Biochemist: This site on MraZ, a transcriptional regulator from Bacillota, poses a mixed chemical problem: greasy side chains, exposed backbone and charges of both signs all need partners.

Target: MALLLGQYVHNMDPKNRLFIPSSLRDELGQKFVLCTPPNGEKCLFGYAVADWQELAEKVNGQPTGRDLTLRQRFTYLNVDTVTHDSQGRITIKNSFCEYAGLEREVFILGAGRRMEIWDLAAWNRMLEAAKANNEFPAYDFPF

Starting 64-residue minibinder: SIMTLEEMLEFLNYQSAFLVTMIRNGDEDSPNFKALLKSFRSNFAKFERHAEREARERREGRGQ

The two are predicted to dock like this:
Amino acid sequence: MALLLGQYVHNMDPKNRLFIPSSLRDELGQKFVLCTPPNGEKCLFGYAVADWQELAEKVNGQPTGRDLTLRQRFTYLNVDTVTHDSQGRITIKNSFCEYAGLEREVFILGAGRRMEIWDLAAWNRMLEAAKANNEFPAYDFPF
Amino acid sequence: SIMTLEEMLEFLNYQSAFLVTMIRNGDEDSPNFKALLKSFRSNFAKFERHAEREARERREGRGQ
Repeated sequence: MALLLGQYVHNMDPKNRLFIPSSLRDELGQKFVLCTPPNGEKCLFGYAVADWQELAEKVNGQPTGRDLTLRQRFTYLNVDTVTHDSQGRITIKNSFCEYAGLEREVFILGAGRRMEIWDLAAWNRMLEAAKANNEFPAYDFPF
Repeated sequence: SIMTLEEMLEFLNYQSAFLVTMIRNGDEDSPNFKALLKSFRSNFAKFERHAEREARERREGRGQ
């Protein structure tokens, strides 16, 4: 299971390639999963294949029904498998770049079991919005 | 539920992402930065105590 930590800023090149820091590459592996967040955030999530499989199993293990089937289709339709090249870069497909608004400066966050890829300006806007609501992480552990 | 050391570290890492962003933006004097830093310090202390407790329990269990 991956443990993804740290914060990084890198630029996308004109061919939609993004350098992934070696510490994150080591935990994610040569091939890993990119997807759009199910909660609708305008960023990308990255998972090691094993962690993605565990997440998919949790979705499939919920009570059966039409709603579960639609969630499964949504989950699989919004994913891509990426491989980093010899220089440690991945190519992010155009639809994901458009979804997350990736232009040039990219904020990369290790968030435990996932990596998050944000347009840097969008990350800054999210932080400013978090200051105005209950999502700013200035709270203590509940013990 | 008891948070694991790994879960505590994941949250501390998330807090640090906000701290780094605010430093880059020059917001170190803001009330939000000060509150976040105070929270980070408190959570780190809880993390340290939890880690020390687990290490001690591991040693005592090994000594049985």

Structural biologist: The structures and binding effects we discuss are computed, not measured. Mutated residues are always the binder's, and the partners they touch are the target's.

Biochemist: The first trial changes Lys46 to Gln and His50 to Glu. Lys46 packs against target Phe141 and Phe143 and hydrogen-bonds to their backbone; His50 has no stable partner. Is predicted binding more or less avid?

Structural biologist: More avid, so this becomes the current lead. Gln46 keeps only Phe141 and Glu50 finds no steady partner, so the contacts don't explain the gain.

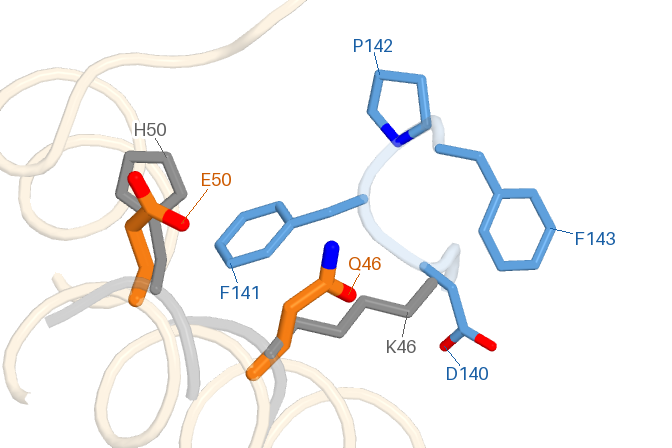
Lys46 to Gln and His50 to Glu near target Phe141 and Phe143, with old side chains gray, new ones orange and target residues blue. These views use one predicted model apiece and draw its polar contacts as dashes; only those that persist from model to model count as bonds in the text.

Biochemist: Next come Glu6 to Asp, Asn13 to Ala, Asp27 to Glu and Asn32 to Phe. Glu6 is now unpartnered, Asn13 hydrogen-bonds to target Gly6, Gln7 and Gly110, Asp27 pairs with Lys131, and Asn32 touches Lys131 and Phe136. The predicted effect?

Structural biologist: Positive; all four carry forward. Asp6 forms a salt bridge with Arg113, Ala13 touches Ala111, Glu27 keeps Lys131, and Phe32 lies against Ala130, Lys131 and Pro137. Better charge pairing and packing may both contribute.

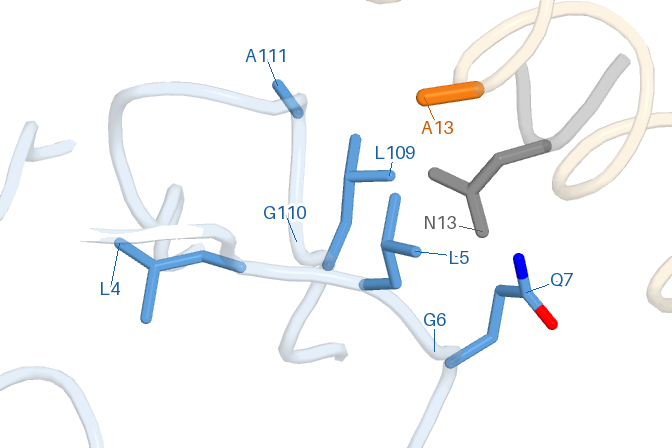
Asn13 to Ala beside target Gln7, Gly110 and Ala111.

Biochemist: Would Asp6 to Glu and Glu27 to Phe, at the bridges to Arg113 and Lys131, strengthen the modelled grip?

Structural biologist: No, it weakens greatly, with no reliable pose. Phenylalanine cannot form the Lys131 salt bridge, a possible cause.

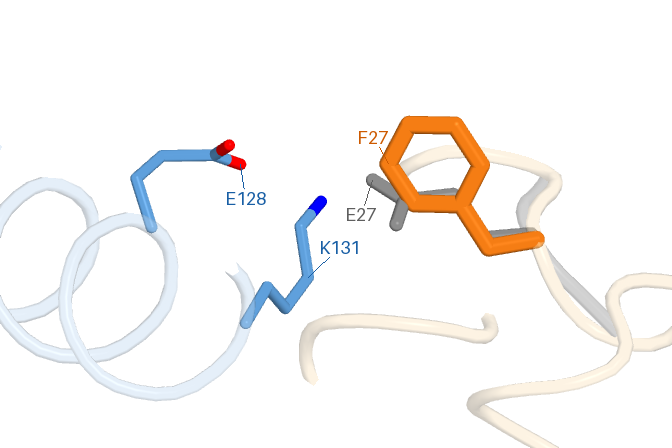
Glu27 to Phe, overlaid on the lead's pose near target Glu128 and Lys131.

Biochemist: Take Gln15 to Arg, Asn25 to Glu, Glu27 to Lys and Leu36 to Arg. Gln15 hydrogen-bonds to Pro137's backbone, Asn25 grazes Asn124, Glu27 bridges to Lys131, and Leu36 touches Pro137. Does predicted binding match, exceed or fall short of the current lead's?

Structural biologist: It falls far short, without a credible complex. Added positive charge around Lys131 and nonpolar Pro137 may be unwelcome.

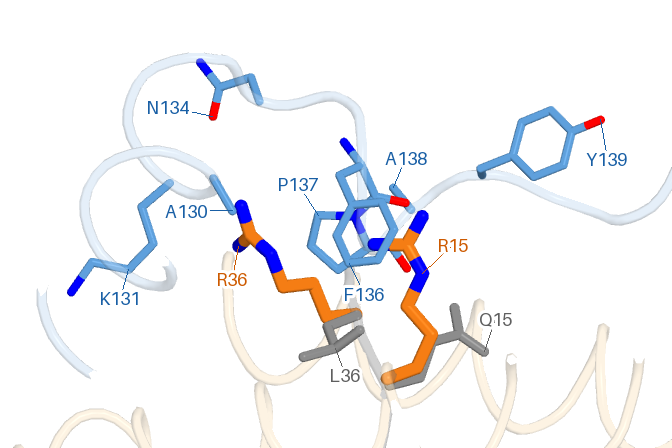
Gln15 to Arg and Leu36 to Arg, overlaid on the lead's pose near target Pro137.

Biochemist: Asp6 to Tyr and Phe18 to Leu? Asp6 pairs with Arg113; Phe18 nestles among Trp123, Met126, Leu127, Ala130, Phe136 and Pro137. Gain, loss or wash?

Structural biologist: A large predicted loss. Tyr6 touches Arg113 without a salt bridge, and Leu18 reaches only Trp123, probably underfilling that hydrophobic pocket.

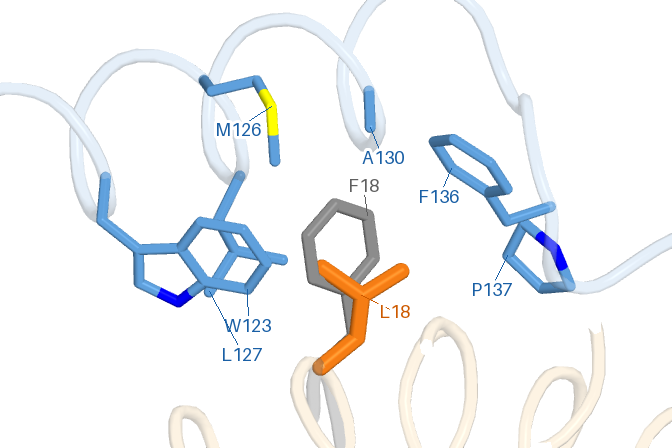
Phe18 to Leu among target Trp123, Leu127 and Phe136.

Biochemist: With Leu9 to Glu and Phe32 to Ala, is binding more or less avid? Leu9 touches Leu5 and Gly112; Phe32 covers Ala130, Lys131 and Pro137.

Structural biologist: About equally avid in the prediction, and the lead stays. Glu9 makes little contact, while Ala32 and the binder's Met22 and Leu36 meet Phe136, perhaps compensating.

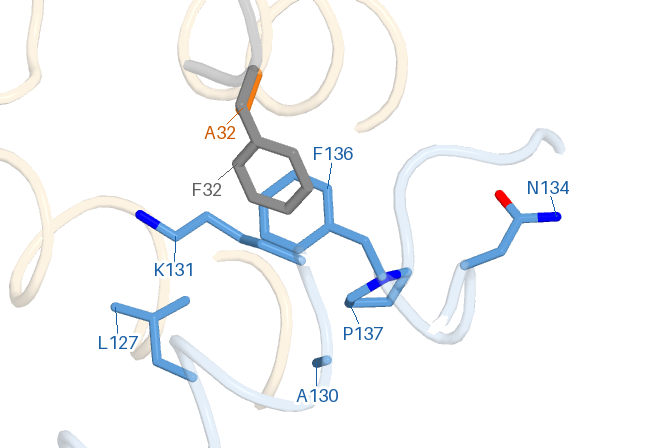
Phe32 to Ala near target Lys131 and Phe136.

Biochemist: What is the effect of Ser39 to His and Asn43 to Ile? Both originals hydrogen-bond to the backbone of the target's tail, Ser39 at Ala138 and Tyr139, Asn43 at Tyr139 and Phe141.

Structural biologist: Strongly negative by prediction, with no dependable pose. Histidine may crowd the tail, and isoleucine's side chain cannot hydrogen-bond.

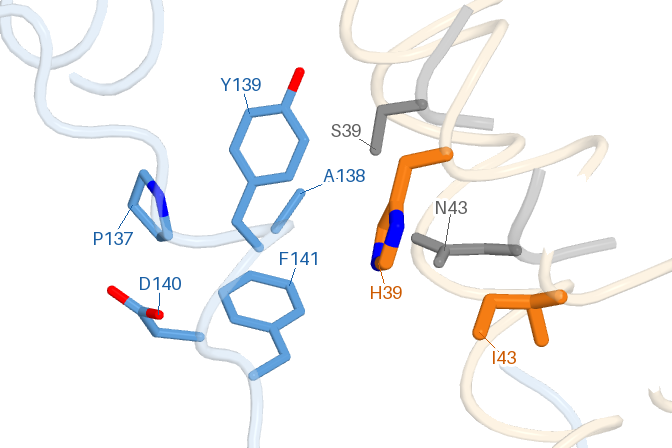
Ser39 to His and Asn43 to Ile, overlaid on the lead's pose along target Ala138 to Phe141.

Biochemist: Would Glu10 to Met and Arg24 to Met tighten the grip? Glu10 pairs with Arg114 but sits near Glu116; Arg24 brushes Val9 and Phe107.

Structural biologist: No, predicted binding stays about level, so neither is kept. Met10 makes only slight contact and Met24 packs against Val9. Losing attraction and repulsion together may balance out.

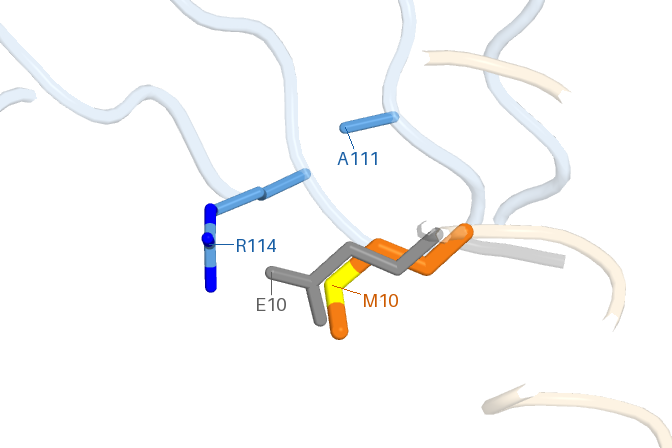
Glu10 to Met near target Ala111 and Arg114.

Biochemist: Now Ala13 to Asn, Glu27 to Asp, Phe32 to Asn and Gln46 to Lys, all reversions. The present residues contact Ala111, Lys131, Pro137 and Phe141, respectively. Does binding hold up?

Structural biologist: It is predicted to fall far short. Asn13 and Lys46 regain backbone hydrogen bonds and Asn32 touches Lys131 and Phe136, but shorter Asp27 misses its salt bridge, and binder Glu10 loses Arg114. Those lost pairs may outweigh the hydrogen bonds.

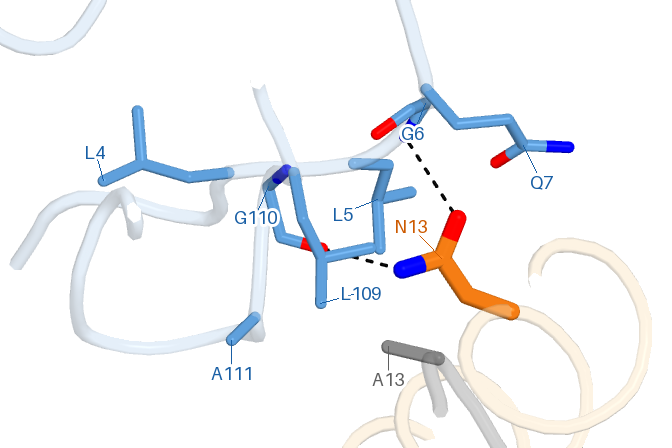
Ala13 to Asn beside target Leu5, Gly6 and Gly110.

Biochemist: Consider Asp6 to Glu, Glu10 to Asp, Glu27 to His and Phe32 to Asn. The acids pair with Arg113, Arg114 and Lys131, and Phe32 covers Ala130, Lys131 and Pro137. Gain, loss or wash?

Structural biologist: A predicted loss. Both arginine bridges survive, but His27 scarcely reaches Lys131 and Asn32 touches only Phe136, suggesting the cost lies around Lys131.

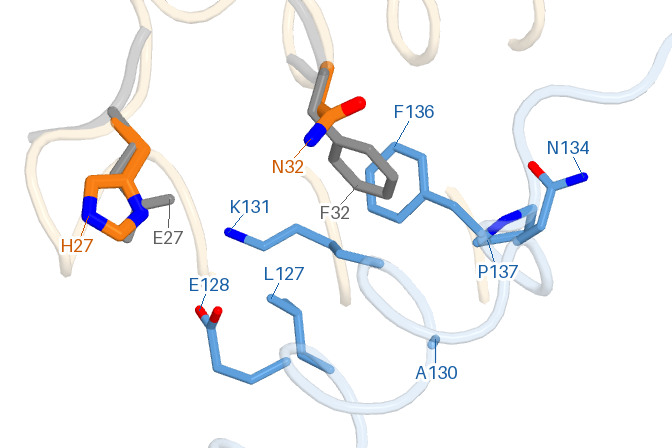
Phe32 to Asn and Glu27 to His near target Lys131 and Phe136.

Biochemist: Ala17 to Leu and Ser42 to Val: more or less avid? Ala17 sits against Gln7, Phe107 and Trp123; Ser42 skims Asp140.

Structural biologist: Much less avid, as modelled, with no trustworthy placement. Leucine may not fit alanine's space.

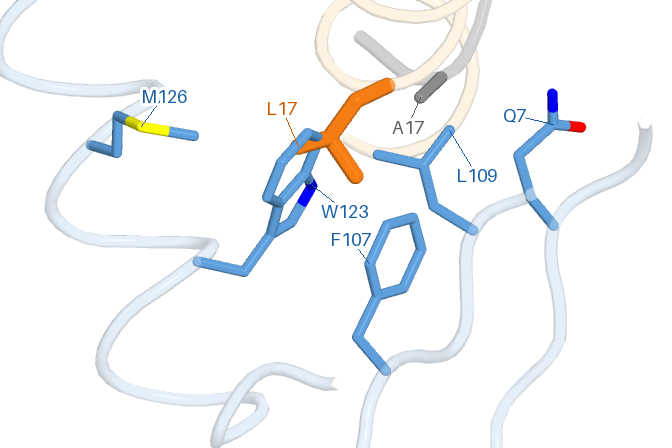
Ala17 to Leu, overlaid on the lead's pose near target Phe107 and Trp123.

Biochemist: And the effect of Met8 to Gln, Tyr14 to Phe, Asn25 to Asp and Leu36 to Ile? Met8 touches Phe141, Tyr14 hydrogen-bonds to Arg114 and Glu116, Asn25 grazes Asn124, and Leu36 meets Pro137.

Structural biologist: Sharply negative in the prediction; no convincing pose emerges. Losing tyrosine's hydroxyl and methionine's nonpolar contact are both plausible causes.

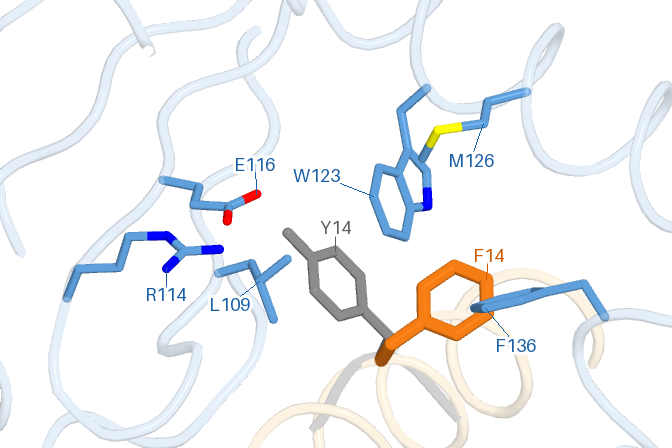
Tyr14 to Phe, overlaid on the lead's pose near target Arg114 and Glu116.

Biochemist: Would Ala17 to Leu with Ser39 to Met strengthen the grip? Ala17 faces Phe107 and Trp123; Ser39 bonds to the tail backbone.

Structural biologist: No, the modelled grip weakens greatly, leaving placement uncertain. Crowding is plausible at both positions, though neither is enlarged alone.

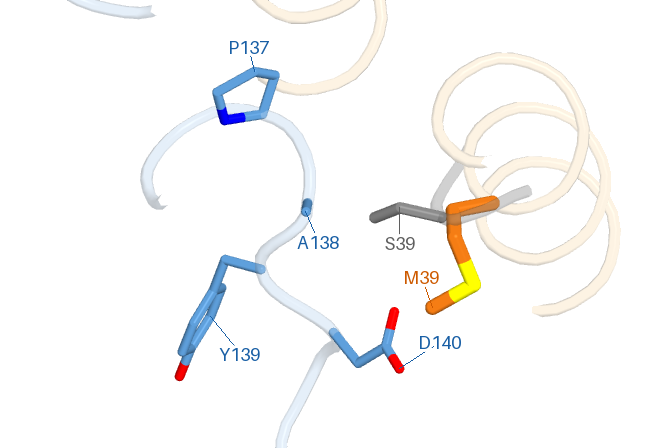
Ser39 to Met, overlaid on the lead's pose near target Ala138 and Tyr139.

Biochemist: How do Phe32 to Leu and Gln46 to Lys compare with the current lead? Phe32 covers Ala130, Lys131 and Pro137; Gln46 touches Phe141 and bonds to Pro142's backbone.

Structural biologist: Predicted binding exceeds it, making this the current lead. Leu32 packs against Lys131 and Phe136, binder Met22 and Leu36 also reach Phe136, and Lys46 regains the Phe141 and Phe143 backbone. Lys46 also appears in weaker designs, so the combination may matter.

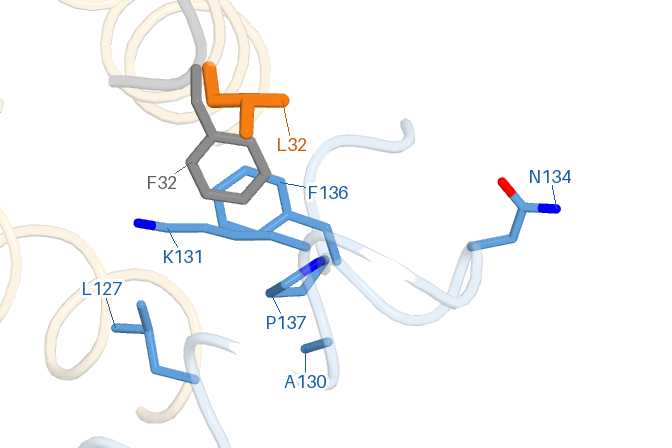
Phe32 to Leu near target Lys131 and Phe136.

Biochemist: Leu36 to Val and Asn43 to Lys: gain, loss or wash? Leu36 spans Phe136 to Ala138; Asn43 bonds to the Tyr139 and Phe141 backbone.

Structural biologist: A heavy predicted loss, with no reliable pose. Valine has less reach, and lysine probably cannot replace an amide that both donates and accepts hydrogen bonds.

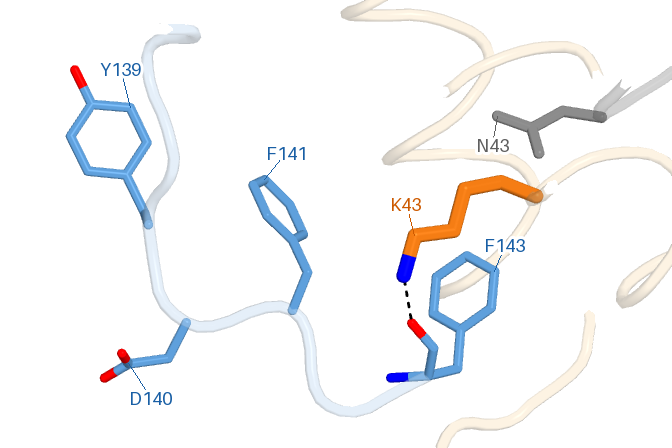
Asn43 to Lys near target Tyr139, Asp140 and Phe141.

Biochemist: Phe18 to Trp and Ala35 to Ile: more or less avid? Phe18 fills the pocket beside Trp123; Ala35 brushes Ala138.

Structural biologist: Far less avid, by prediction. Trp18 gains Lys131 but loses Trp123 and Met126, suggesting the larger ring sits poorly. Ile35 still only brushes Ala138.

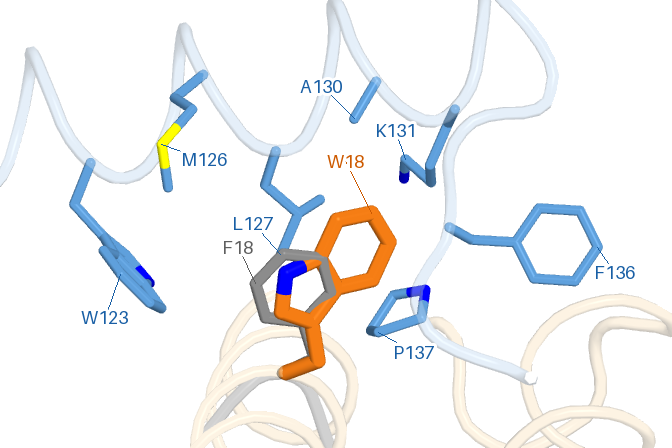
Phe18 to Trp among target Trp123, Met126 and Phe136.

Biochemist: What about Asp6 to Leu, Met8 to Ile, Glu10 to Lys and Phe11 to His? The acids pair with Arg113 and Arg114, Met8 touches Phe141 and Phe143, and Phe11 meets Pro137, Tyr139 and Phe141.

Structural biologist: The predicted effect is strongly negative, without a credible complex. Both arginines lose their acidic partners and the tail faces a more polar ring; either could hurt.

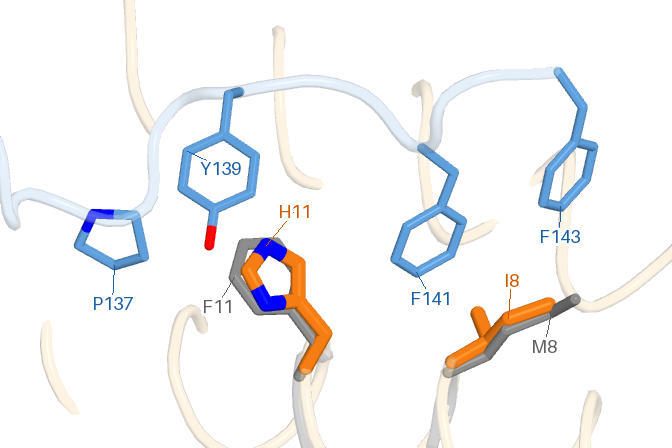
Phe11 to His and Met8 to Ile, overlaid on the lead's pose near target Tyr139 and Phe141.

Biochemist: Would Val20 to Ser and Arg58 to Lys strengthen the grip? Val20 grazes Gln7; Arg58 has no steady partner.

Structural biologist: No, predicted binding stays roughly where it is, and neither is kept. Ser20 touches Gln7 and Lys58 remains unpartnered; both positions seem peripheral.

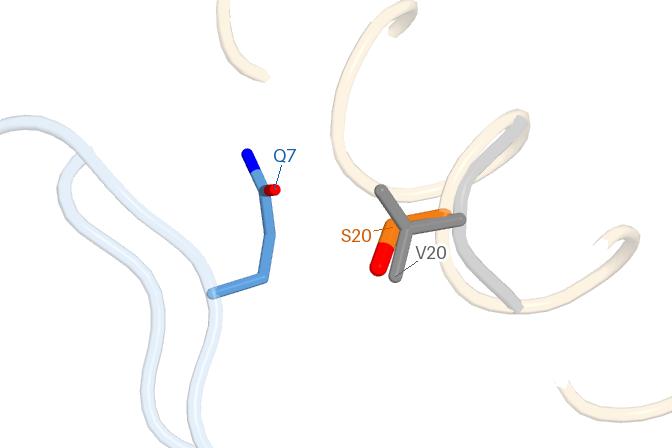
Val20 to Ser beside target Gln7.

Biochemist: Which design comes out best?

Structural biologist: The lead carrying Asp6, Ala13, Glu27, Leu32 and Glu50, predicted to bind far better than the start, with a confidently modelled interface.

Final sequence: SIMTLDEMLEFLAYQSAFLVTMIRNGEEDSPLFKALLKSFRSNFAKFEREAEREARERREGRGQ

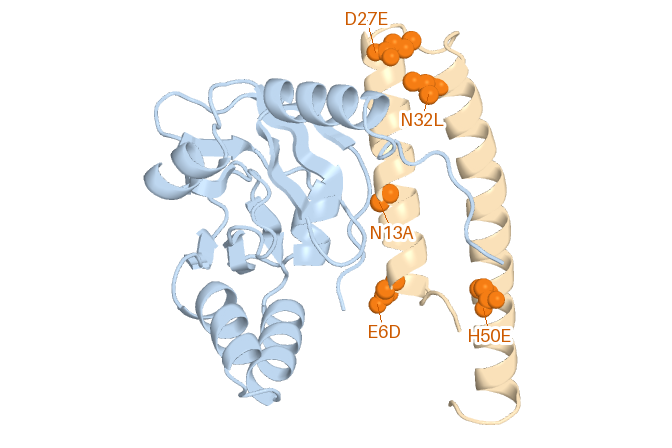
The final complex, target pale blue and binder pale orange, with side chains that differ from the start as orange spheres.

Biochemist: So what does this target want?

Structural biologist: Mutations come in groups here, so individual preferences are inferences. The predictions favor a nonpolar core: binder Phe18 in the Trp123 pocket, Leu32 and Leu36 against Phe136, and Met8 and Phe11 against the aromatic tail. Ser39, Asn43 and Lys46 hydrogen-bond to that tail's backbone, while Tyr14 bonds to Arg114 and Glu116. They favor acids at binder positions 6 and 27, facing Arg113 and Lys131, and small residues at 13 and 17; positions 9, 10, 20 and 24 look more forgiving. They disfavor resizing Phe18, adding bulk at 17 or 39, replacing Asn43's amide, and giving up the salt bridge to Lys131.